Target, a polymer-forming cytoskeletal protein from Roseovarius: MTDSVIEEDLIIEGNINASKGDLDIKGRVTGNVNAHAVKLHLKGSIDGELSAKIVTIEGKHKGSVQCDELTLTSTSDLNAKVAAQTMTTENGAKIAGTVKVTGKP

Starting binder, a nanobody (VHH): EVQLVESGGGLVQPGGSLRLSCAASGYTSSIKVMGWYRQAPGKGREFVAAILPGDTIIYADSVKGRFTISRDNSKNTVYLQMNSLRAEDTAVYYCAAGRKLRLSSLYWGQGTQVTVSS

A model of the two together, with the target as the first chain:
């Protein structure tokens, strides 16, 4: 497990490239995020395009998400265009926007 | 207990290039992240670029495609190659380093002036 964590006092307007790594986001990101796995923590937010193989959302995301596995926890607030192979939503998750779940090939 | 020393700033014409260096000393085994911020007159300190563990790289939108951050772990040194410089890049550039990318716990260098003017 990597220590790639964007802590809660950070505000980043830009792009994050962690294509081979796991990324924890506790701060605010405006822009594009690319990683192998992304966990958007409860107090974190992303406004932009999120691309990873594995995405877990506890916080707020606006924009788009493209991934293989998407998990929306009970605290998530997602307002985005979603493209995923699989999607798990916990009771209480908030979803607005368009959702395409293709299923495994 | 970490000291950061920047170098490489100066006066350059628009379109020119500069390469900043920042060497860390002291308890450098605690350093996991290194990066650059800048502060123009009358403005707050602005994120520029950072390298996180696993060679994760972050660039601000304002510098994407023009600046390149790199790191030499054997020397505990981070570099910022700045190309296609613009007047808007004029600022004091600060090196930052720490265990986490958290503003409240980063160590900071003294800053180096970059001035882009004709």
């Amino acid at each position: 497990m990597t220590d790639s964590v964007i802590e809660e006092d950070l505000i980043i307007e830009g792009n994050i490239n962690a294509s081979k790594g796991d990324l924890d986001i506790k701060g605010r990101v405006t822009g594009n995020v690319n990683a192998h796995a992304v966990k958007l923590h409860l107090k974190g937010s992303i406004d932009g395009e999120l691309s990873a193989k594995i995405v877990t959302i506890e916080g707020k995301h606006k924009g788009s998400v493209q991934c293989d596995e998407l998990t929306l926890t009970s605290t998530s607030d997602l307002n985005a265009k979603v493209a995923a192979q699989t999607m798990t939503t916990e009771n209480g998750a908030k979803i607005a926007g368009t959702v395409k779940v293709t299923g495994k090939p | 207990e970490v000291q950061l020393v920047e170098s490489g700033g100066g006066l350059v014409q628009p379109g020119g290039s500069l390469r900043l260096s920042c060497a860390a000393s002291g308890y450098t085994s605690s350093i996991k992240v290194m990066g650059w911020y800048r502060q123009a007159p009358g403005k707050g300190r602005e994120f520029v670029a950072a390298i996180l563990p696993g060679d994760t790289i972050i660039y601000a939108d304002s510098v994407k495609g023009r600046f390149t951050i790199s790191r030499d772990n054997s020397k505990n040194t981070v570099y910022l190659q700045m190309n296609s410089l613009r007047a808007e890049d004029t600022a004091v550039y600060y090196c930052a380093a720490g265990r986490k990318l958290r503003l409240s716990s980063l160590y900071w260098g003294q800053g180096t002036q970059v001035t882009v003017s004709s």

The site lay near the target's N terminus, where the strand residues S4 to I6, L10 and I12 to A18 offered backbone for hydrogen bonding. The target's I6, L10, I12 and I16 formed a hydrophobic patch, and its loops carried the acidic D3, E7, E8 and D9. Numbering is sequential along each chain and follows no antibody scheme. All structures were computed, and every effect on binding was judged from a model's assessment of the predicted interface, with nothing measured.

In the starting nanobody, I57 and Y59 of CDR2 and the framework residue D61 paired backbone to backbone with target N17, N15 and E13, respectively. Binder L52, P53 and T56 gathered around target S4, while binder F47 and I58 rested on the hydrophobic patch. CDR3, from K100 to S104, ran along target E7, D9 and L10. This design served as the first lead, and each mutant was built on and compared with the current lead.

The mutant G54R/L101M was more likely to bind than the starting design, by the model. In CDR2, G54 had made no lasting contact, whereas R54 formed a salt bridge with target D3 and a hydrogen bond to the backbone of target K20. In CDR3, M101 kept the leucine's backbone bond to target E7 and its packing against L10, and also reached I6, although binder L103 lost its contact with target L10. Either the new charge pair or the longer, flexible methionine could have supplied the gain. Both mutations were carried forward.

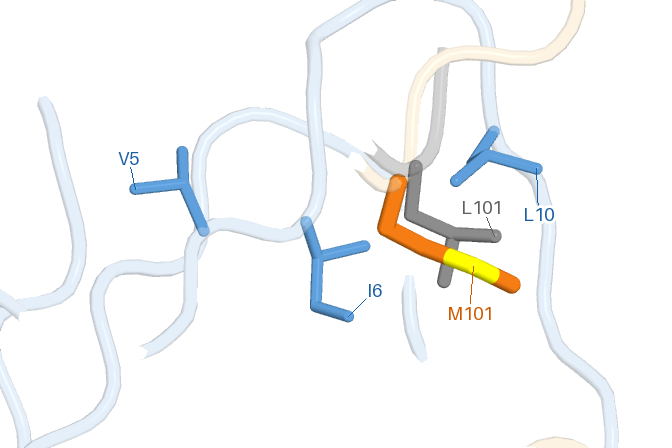
L101M beside target V5, I6 and L10, with the old side chain in gray, the new one in orange and target residues in blue. These views use one predicted model apiece and draw its polar contacts as dashes; only those that persist from model to model count as bonds in the text.

R54K with S104D came out behind the current lead in the prediction. Lysine kept the positive charge but only grazed target K20, and the bridge to D3 was gone. In CDR3, S104 had hydrogen-bonded to target D9, and aspartate instead set a negative charge beside that acid, a likely source of repulsion. Binder M101 also slipped off target I6.

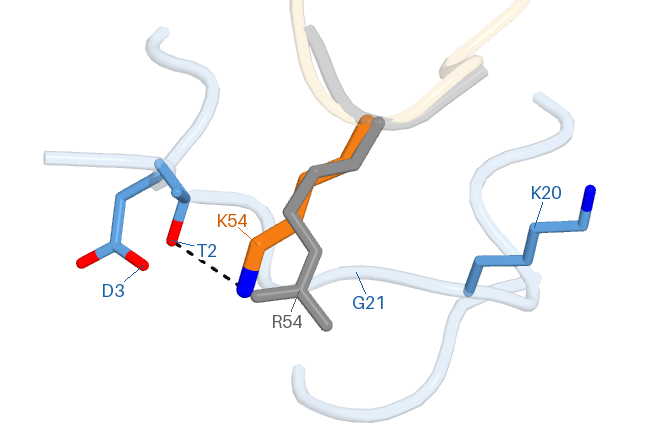
R54K, shown with target T2, D3, K20 and G21.

Combining R54H and M101I was predicted to be very harmful. The model could not place this mutant reliably, so its contacts were unknown. Histidine is shorter than arginine and mostly uncharged, making it a poor partner for target D3. Isoleucine branches next to the backbone and may have fitted less well than methionine against target I6 and L10.

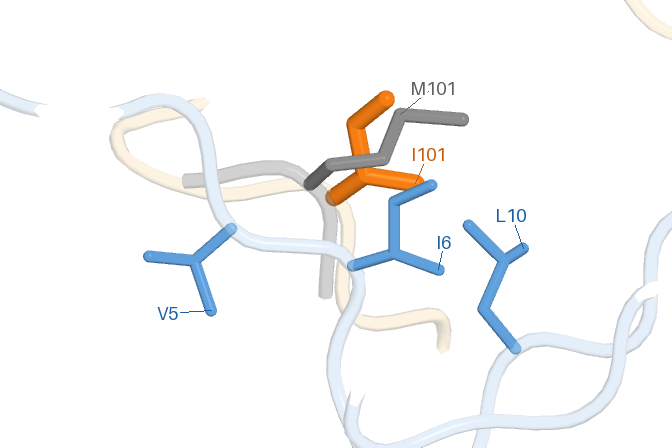
M101I next to target V5, I6 and L10.

The R54Q/I58Q mutant fell far behind in the prediction, and no dependable complex emerged. Glutamine at 54 removed the charge that had paired with target D3. In CDR2, I58 had lain against target I12 and I16, where a polar amide would probably shed water without finding hydrogen-bond partners in return.

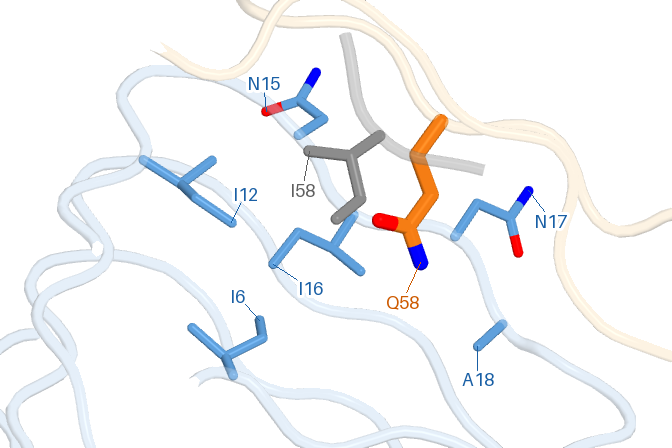
I58Q among target I6, I12, N15, I16, N17 and A18.

With R54K and M101L, the nanobody was less likely to bind, by the model. K54 merely brushed target G21, in place of the arginine's bonds to D3 and K20. The restored leucine held on to target E7 and L10 but did not reach I6. Lysine had again failed to reproduce the arginine's contacts, suggesting that reach or the branched guanidinium group mattered in addition to charge.

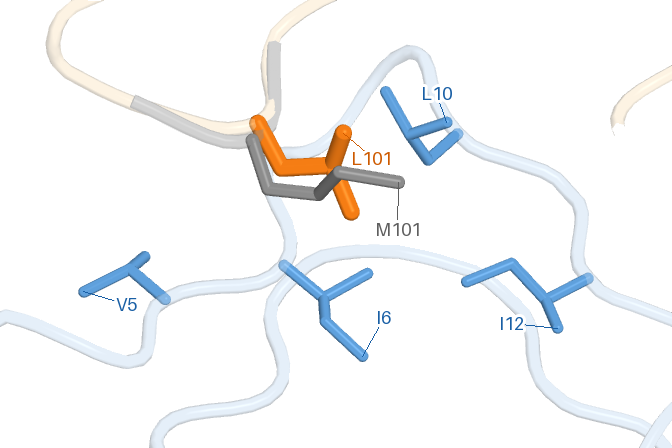
M101L with target V5, I6, L10 and I12.

The CDR3 mutations K100S and L103I were together predicted to do considerable harm. In the current lead, K100 had only a glancing contact with target E7, and L103 made a backbone hydrogen bond to target D9. These modest contacts did not explain so large a loss, and the mutant gave no trustworthy structure. Less positive charge near the acidic loop, or an altered CDR3 shape, may have contributed.

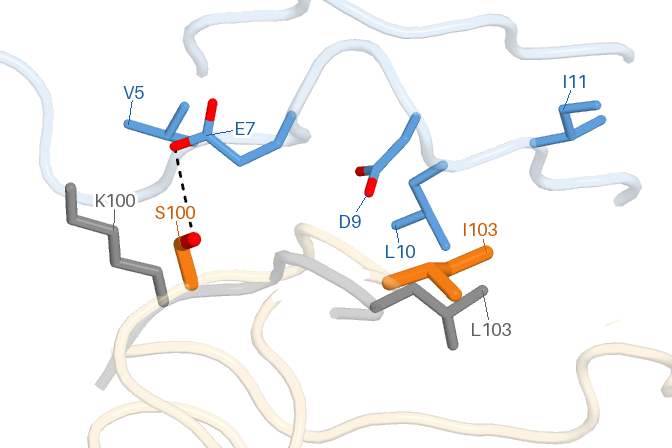
L103I and K100S alongside target V5, E7, D9, L10 and I11.

D55G with L103Y was predicted to be harmless, finishing about level with the current lead. In CDR2, D55 had scarcely met target N17, and glycine just skimmed N17 and S19. Y103 preserved the backbone bond to target D9, an interaction that requires no particular side chain. The interface was little changed, and neither mutation was kept.

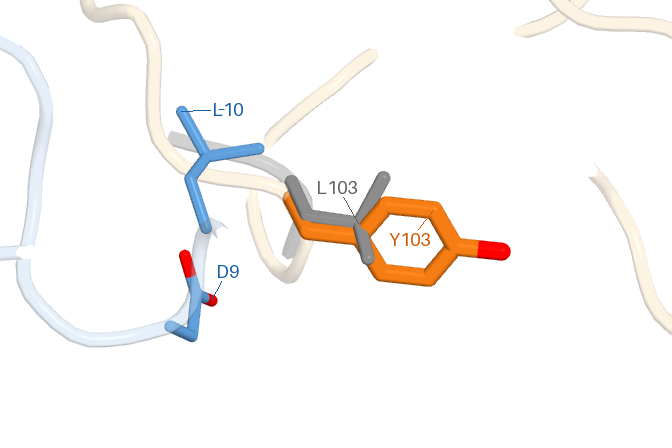
L103Y near target D9 and L10.

By the model, R54D and L103P made binding far less likely. No reliable arrangement was found, but both mutations had plausible costs. Aspartate reversed the charge facing target D3. Proline lacks a backbone NH and restricts loop geometry, which could have disrupted the bond between binder position 103 and target D9.

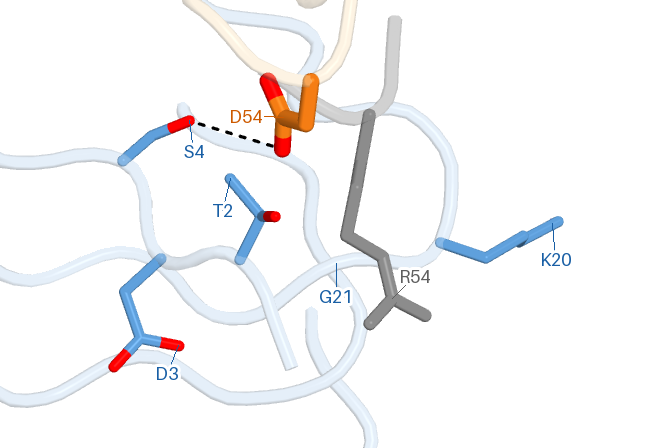
R54D, shown with target T2, D3, S4, K20 and G21.

The I57T/M101Y mutant came out ahead in the prediction. T57 in CDR2 retained the backbone pairing with target N17, consistent with threonine sharing isoleucine's preference for strands. Y101 kept the backbone bond to target E7 and the packing on L10, though not on I6, and binder L103 regained its contact with target L10. An aromatic ring may have helped seat CDR3 on the hydrophobic patch, but its effect could not be separated from that of T57. This mutant, carrying R54, T57 and Y101, became the current lead.

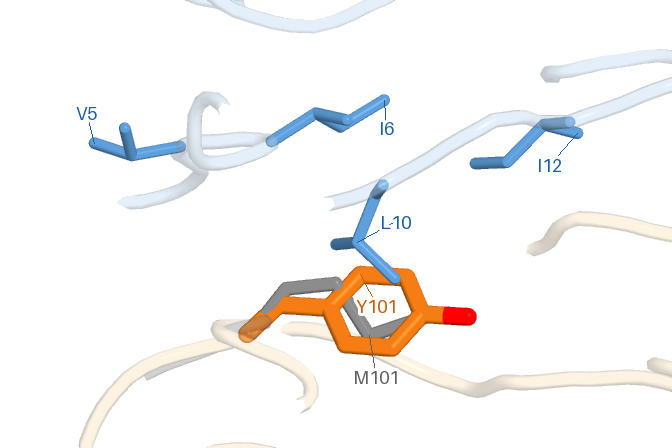
M101Y beside target V5, I6, L10 and I12.

L52V and Y59R, both in CDR2, were predicted to be strongly harmful as a pair and left the binding mode unresolved. L52 had leaned on target S4, which the shorter valine might not reach. Y59 had paired with target N15 through the backbone, as arginine could also do in principle, so the contacts gave no clear account of any cost at that position.

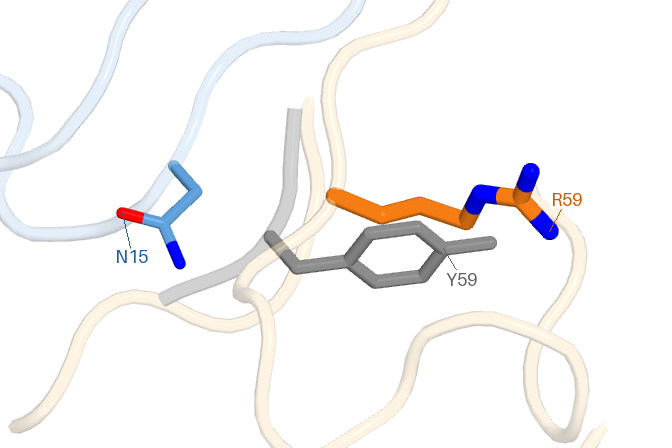
Y59R next to target N15.

Pairing R54Q with S104G put the nanobody far behind in the prediction, without a credible docked structure. Glutamine could not replace the arginine's salt bridge to target D3. Glycine removed the serine hydroxyl available to target D9 and may also have loosened CDR3. The mutant thus probably weakened its hold on separate acidic parts of the site at once.

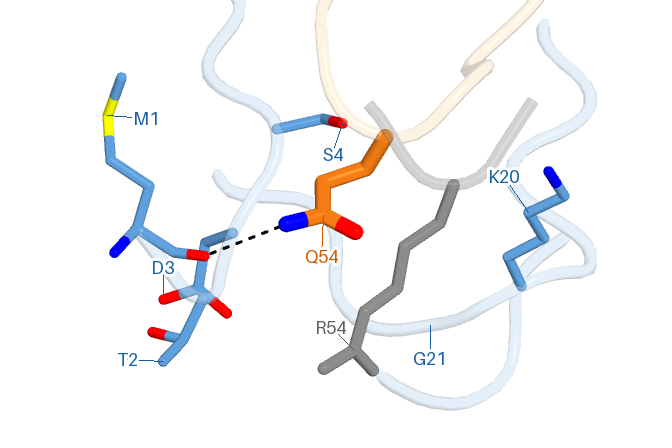
R54Q with target M1, T2, D3, S4, K20 and G21.

The R54F/L103V mutant was much less likely to bind, according to the model, which could not settle on a placement. Phenylalanine offered a nonpolar ring where arginine had met the charge of target D3. L103 had both bonded to target D9 and rested against L10, and the shorter, beta-branched valine may have been unable to do the same.

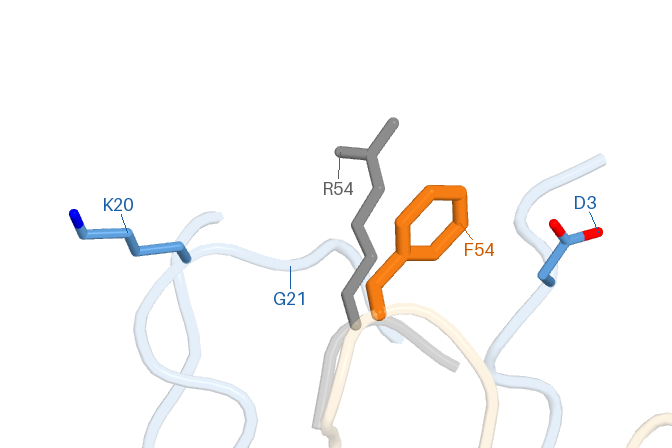
R54F near target D3, K20 and G21.

For R102D with L103H, the prediction was one of severe harm. In CDR3, R102 had lain along target E7 and formed a salt bridge with it, so aspartate would be expected to turn attraction into repulsion at the acidic loop. Histidine also put a more polar group where leucine had met target L10. Both explanations rested on the lead's contacts, since the mutant's own position was uncertain.

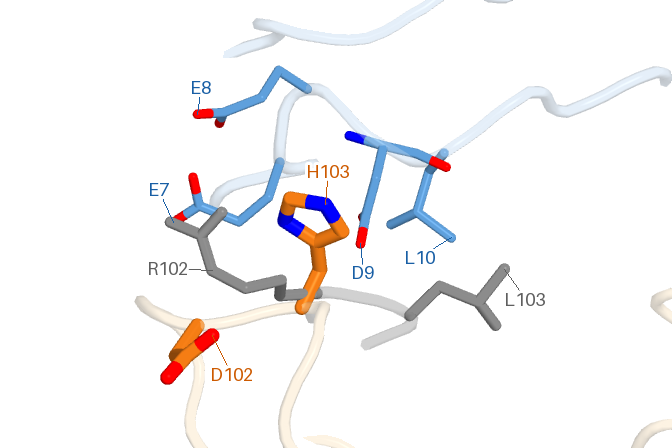
R102D and L103H, with the mutant laid onto the earlier lead's pose, beside target E7, E8, D9 and L10.

Y59S together with Y101H trailed the current lead by a wide margin in the prediction and yielded no well-defined complex. The tyrosines had made backbone bonds to target N15 and E7, respectively, and Y101 had also covered L10. Histidine's smaller, more polar ring probably suited that leucine less well, while serine at 59 may have given less support to the binder's strand.

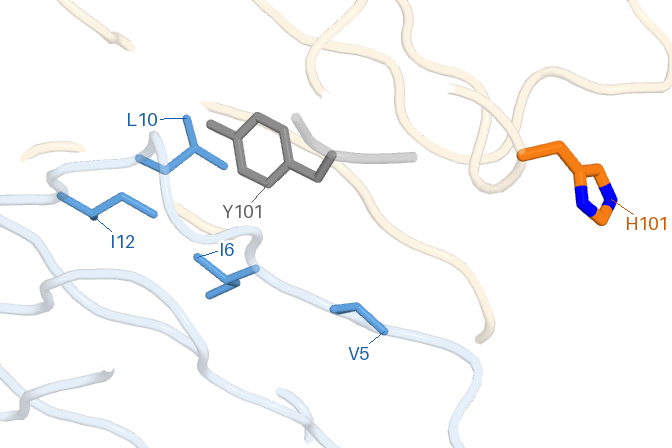
Y101H, with the mutant superposed on the earlier lead's pose, near target V5, I6, L10 and I12.

The model rated K100Y/L103E far less likely to bind. Y100, like the lysine before it, hardly touched target E7. E103 kept the backbone bond to target D9 but lost the packing against L10, while binder R102 gained a contact with D9. Together the mutations removed a positive charge and added a negative one opposite the acidic loop, so repulsion and lost hydrophobic contact were both plausible causes.

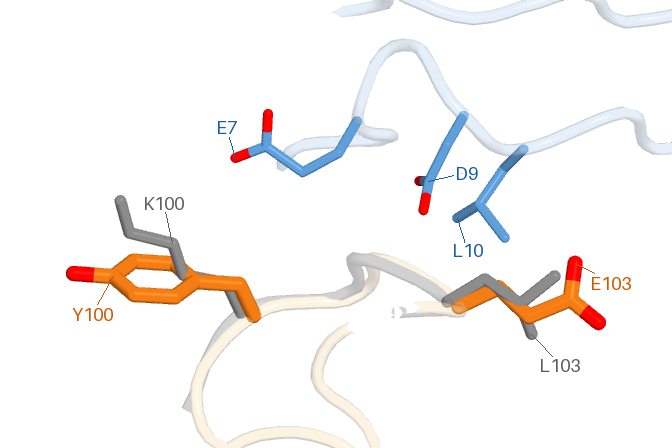
L103E and K100Y alongside target E7, D9 and L10.

Introducing Y59F and L103F was predicted to be harmful. The backbone bonds to target N15 and D9 both survived, and binder K100 settled against target E7, but F103 lacked the leucine's contact with target L10. That loss or the missing hydroxyl at 59 may have been responsible. Ring size at 103 was not an obvious explanation, because tyrosine had been tolerated there in an earlier lead that lacked this L10 contact.

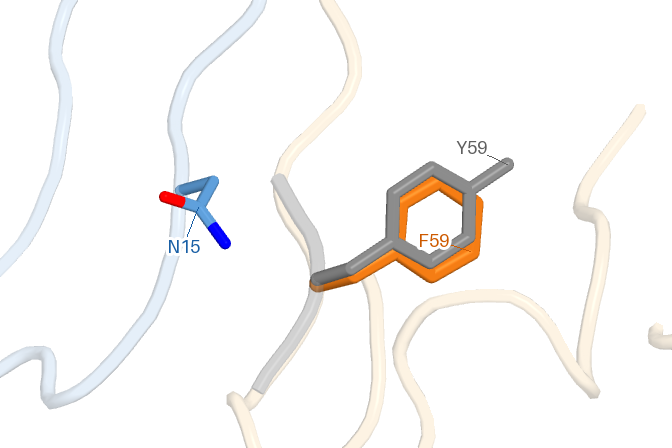
Y59F beside target N15.

The I58L/L103V mutant ended far behind in the prediction and could not be positioned with any certainty. I58 had nestled against target I6, I12 and I16, and L103 against target L10. Both replacements remained hydrophobic, which suggested that side-chain shape mattered at one or both positions.

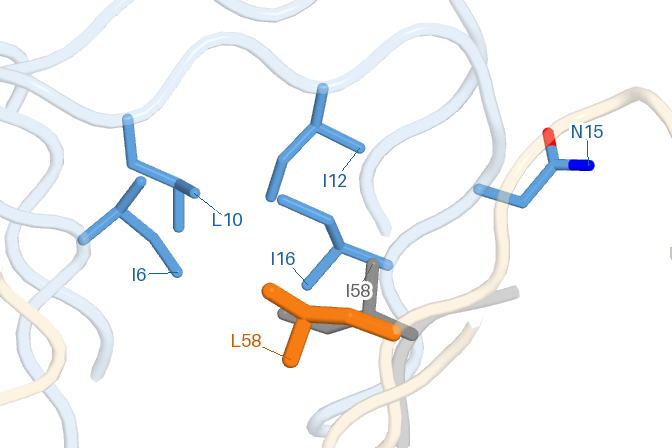
I58L among target I6, L10, I12, N15 and I16.

K100R with Y101F was predicted to be very helpful. R100 stayed at the fringe of target E7, as lysine had. F101 kept the backbone bond to E7 and the contact with L10, and extended its packing to target I12. Without the hydroxyl, the ring may have sat more comfortably in the hydrophobic patch, although a contribution from R100 could not be excluded. The gain came even though binder R54 lost its salt bridge to target D3 and binder I58 lost contact with target I12. Both mutations were kept.

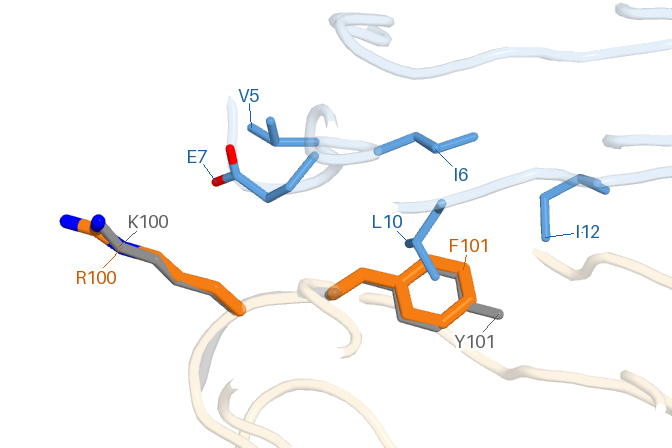
Y101F and K100R with target V5, I6, E7, L10 and I12.

The best design overall carried G54R, I57T, K100R and L101F relative to the start. By the model, it was far more likely to bind than the starting nanobody, and its interface was predicted with confidence.

Final binder: EVQLVESGGGLVQPGGSLRLSCAASGYTSSIKVMGWYRQAPGKGREFVAAILPRDTTIYADSVKGRFTISRDNSKNTVYLQMNSLRAEDTAVYYCAAGRRFRLSSLYWGQGTQVTVSS

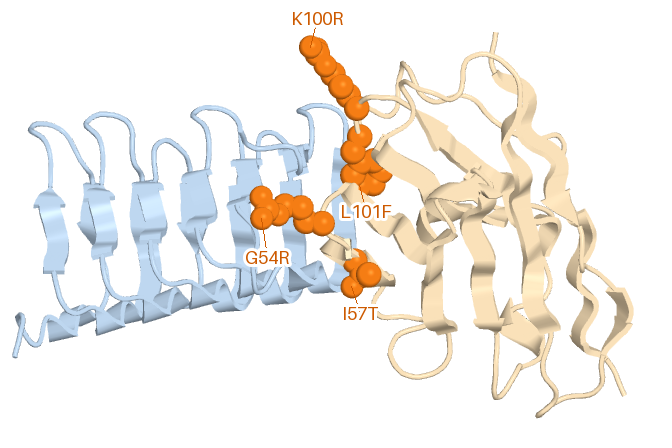
The whole final complex, with the target in pale blue, the binder in pale orange and the side chains that differ from the start as orange spheres.

Because mutations were made in pairs, the preferences at single positions remained inferences. The predictions favored a binder that paired its backbone with the target's, through T57, Y59 and D61 along target N17, N15 and E13, and through F101 at target E7. They favored nonpolar cover for the hydrophobic patch, with binder F47 on target I12, isoleucine at 58 on I6 and I16, and phenylalanine at 101 on L10 and I12. At the acidic loop they favored positive charge and hydrogen-bond donors: binder R102 bridging to target E7 and E8, S104 bonding to D9, and a basic residue nearby at 100. Leucine at binder positions 52 and 103 and tyrosine at 59 were best left in place. So was arginine at 54, since every mutant that replaced it fell behind, although its bridge to target D3 was absent from the best design.

The predictions disfavored mutants that put acidic residues at binder positions 54, 102, 103 or 104, polar glutamine at 58 or histidine at 101, or proline or glycine in the CDR3 segment that held target D9. Even exchanges among leucine, isoleucine and valine at 52, 58 and 103 appeared only in mutants predicted to be much less likely to bind, suggesting that this target called for the shape of a hydrophobic side chain to be matched as well as its chemistry.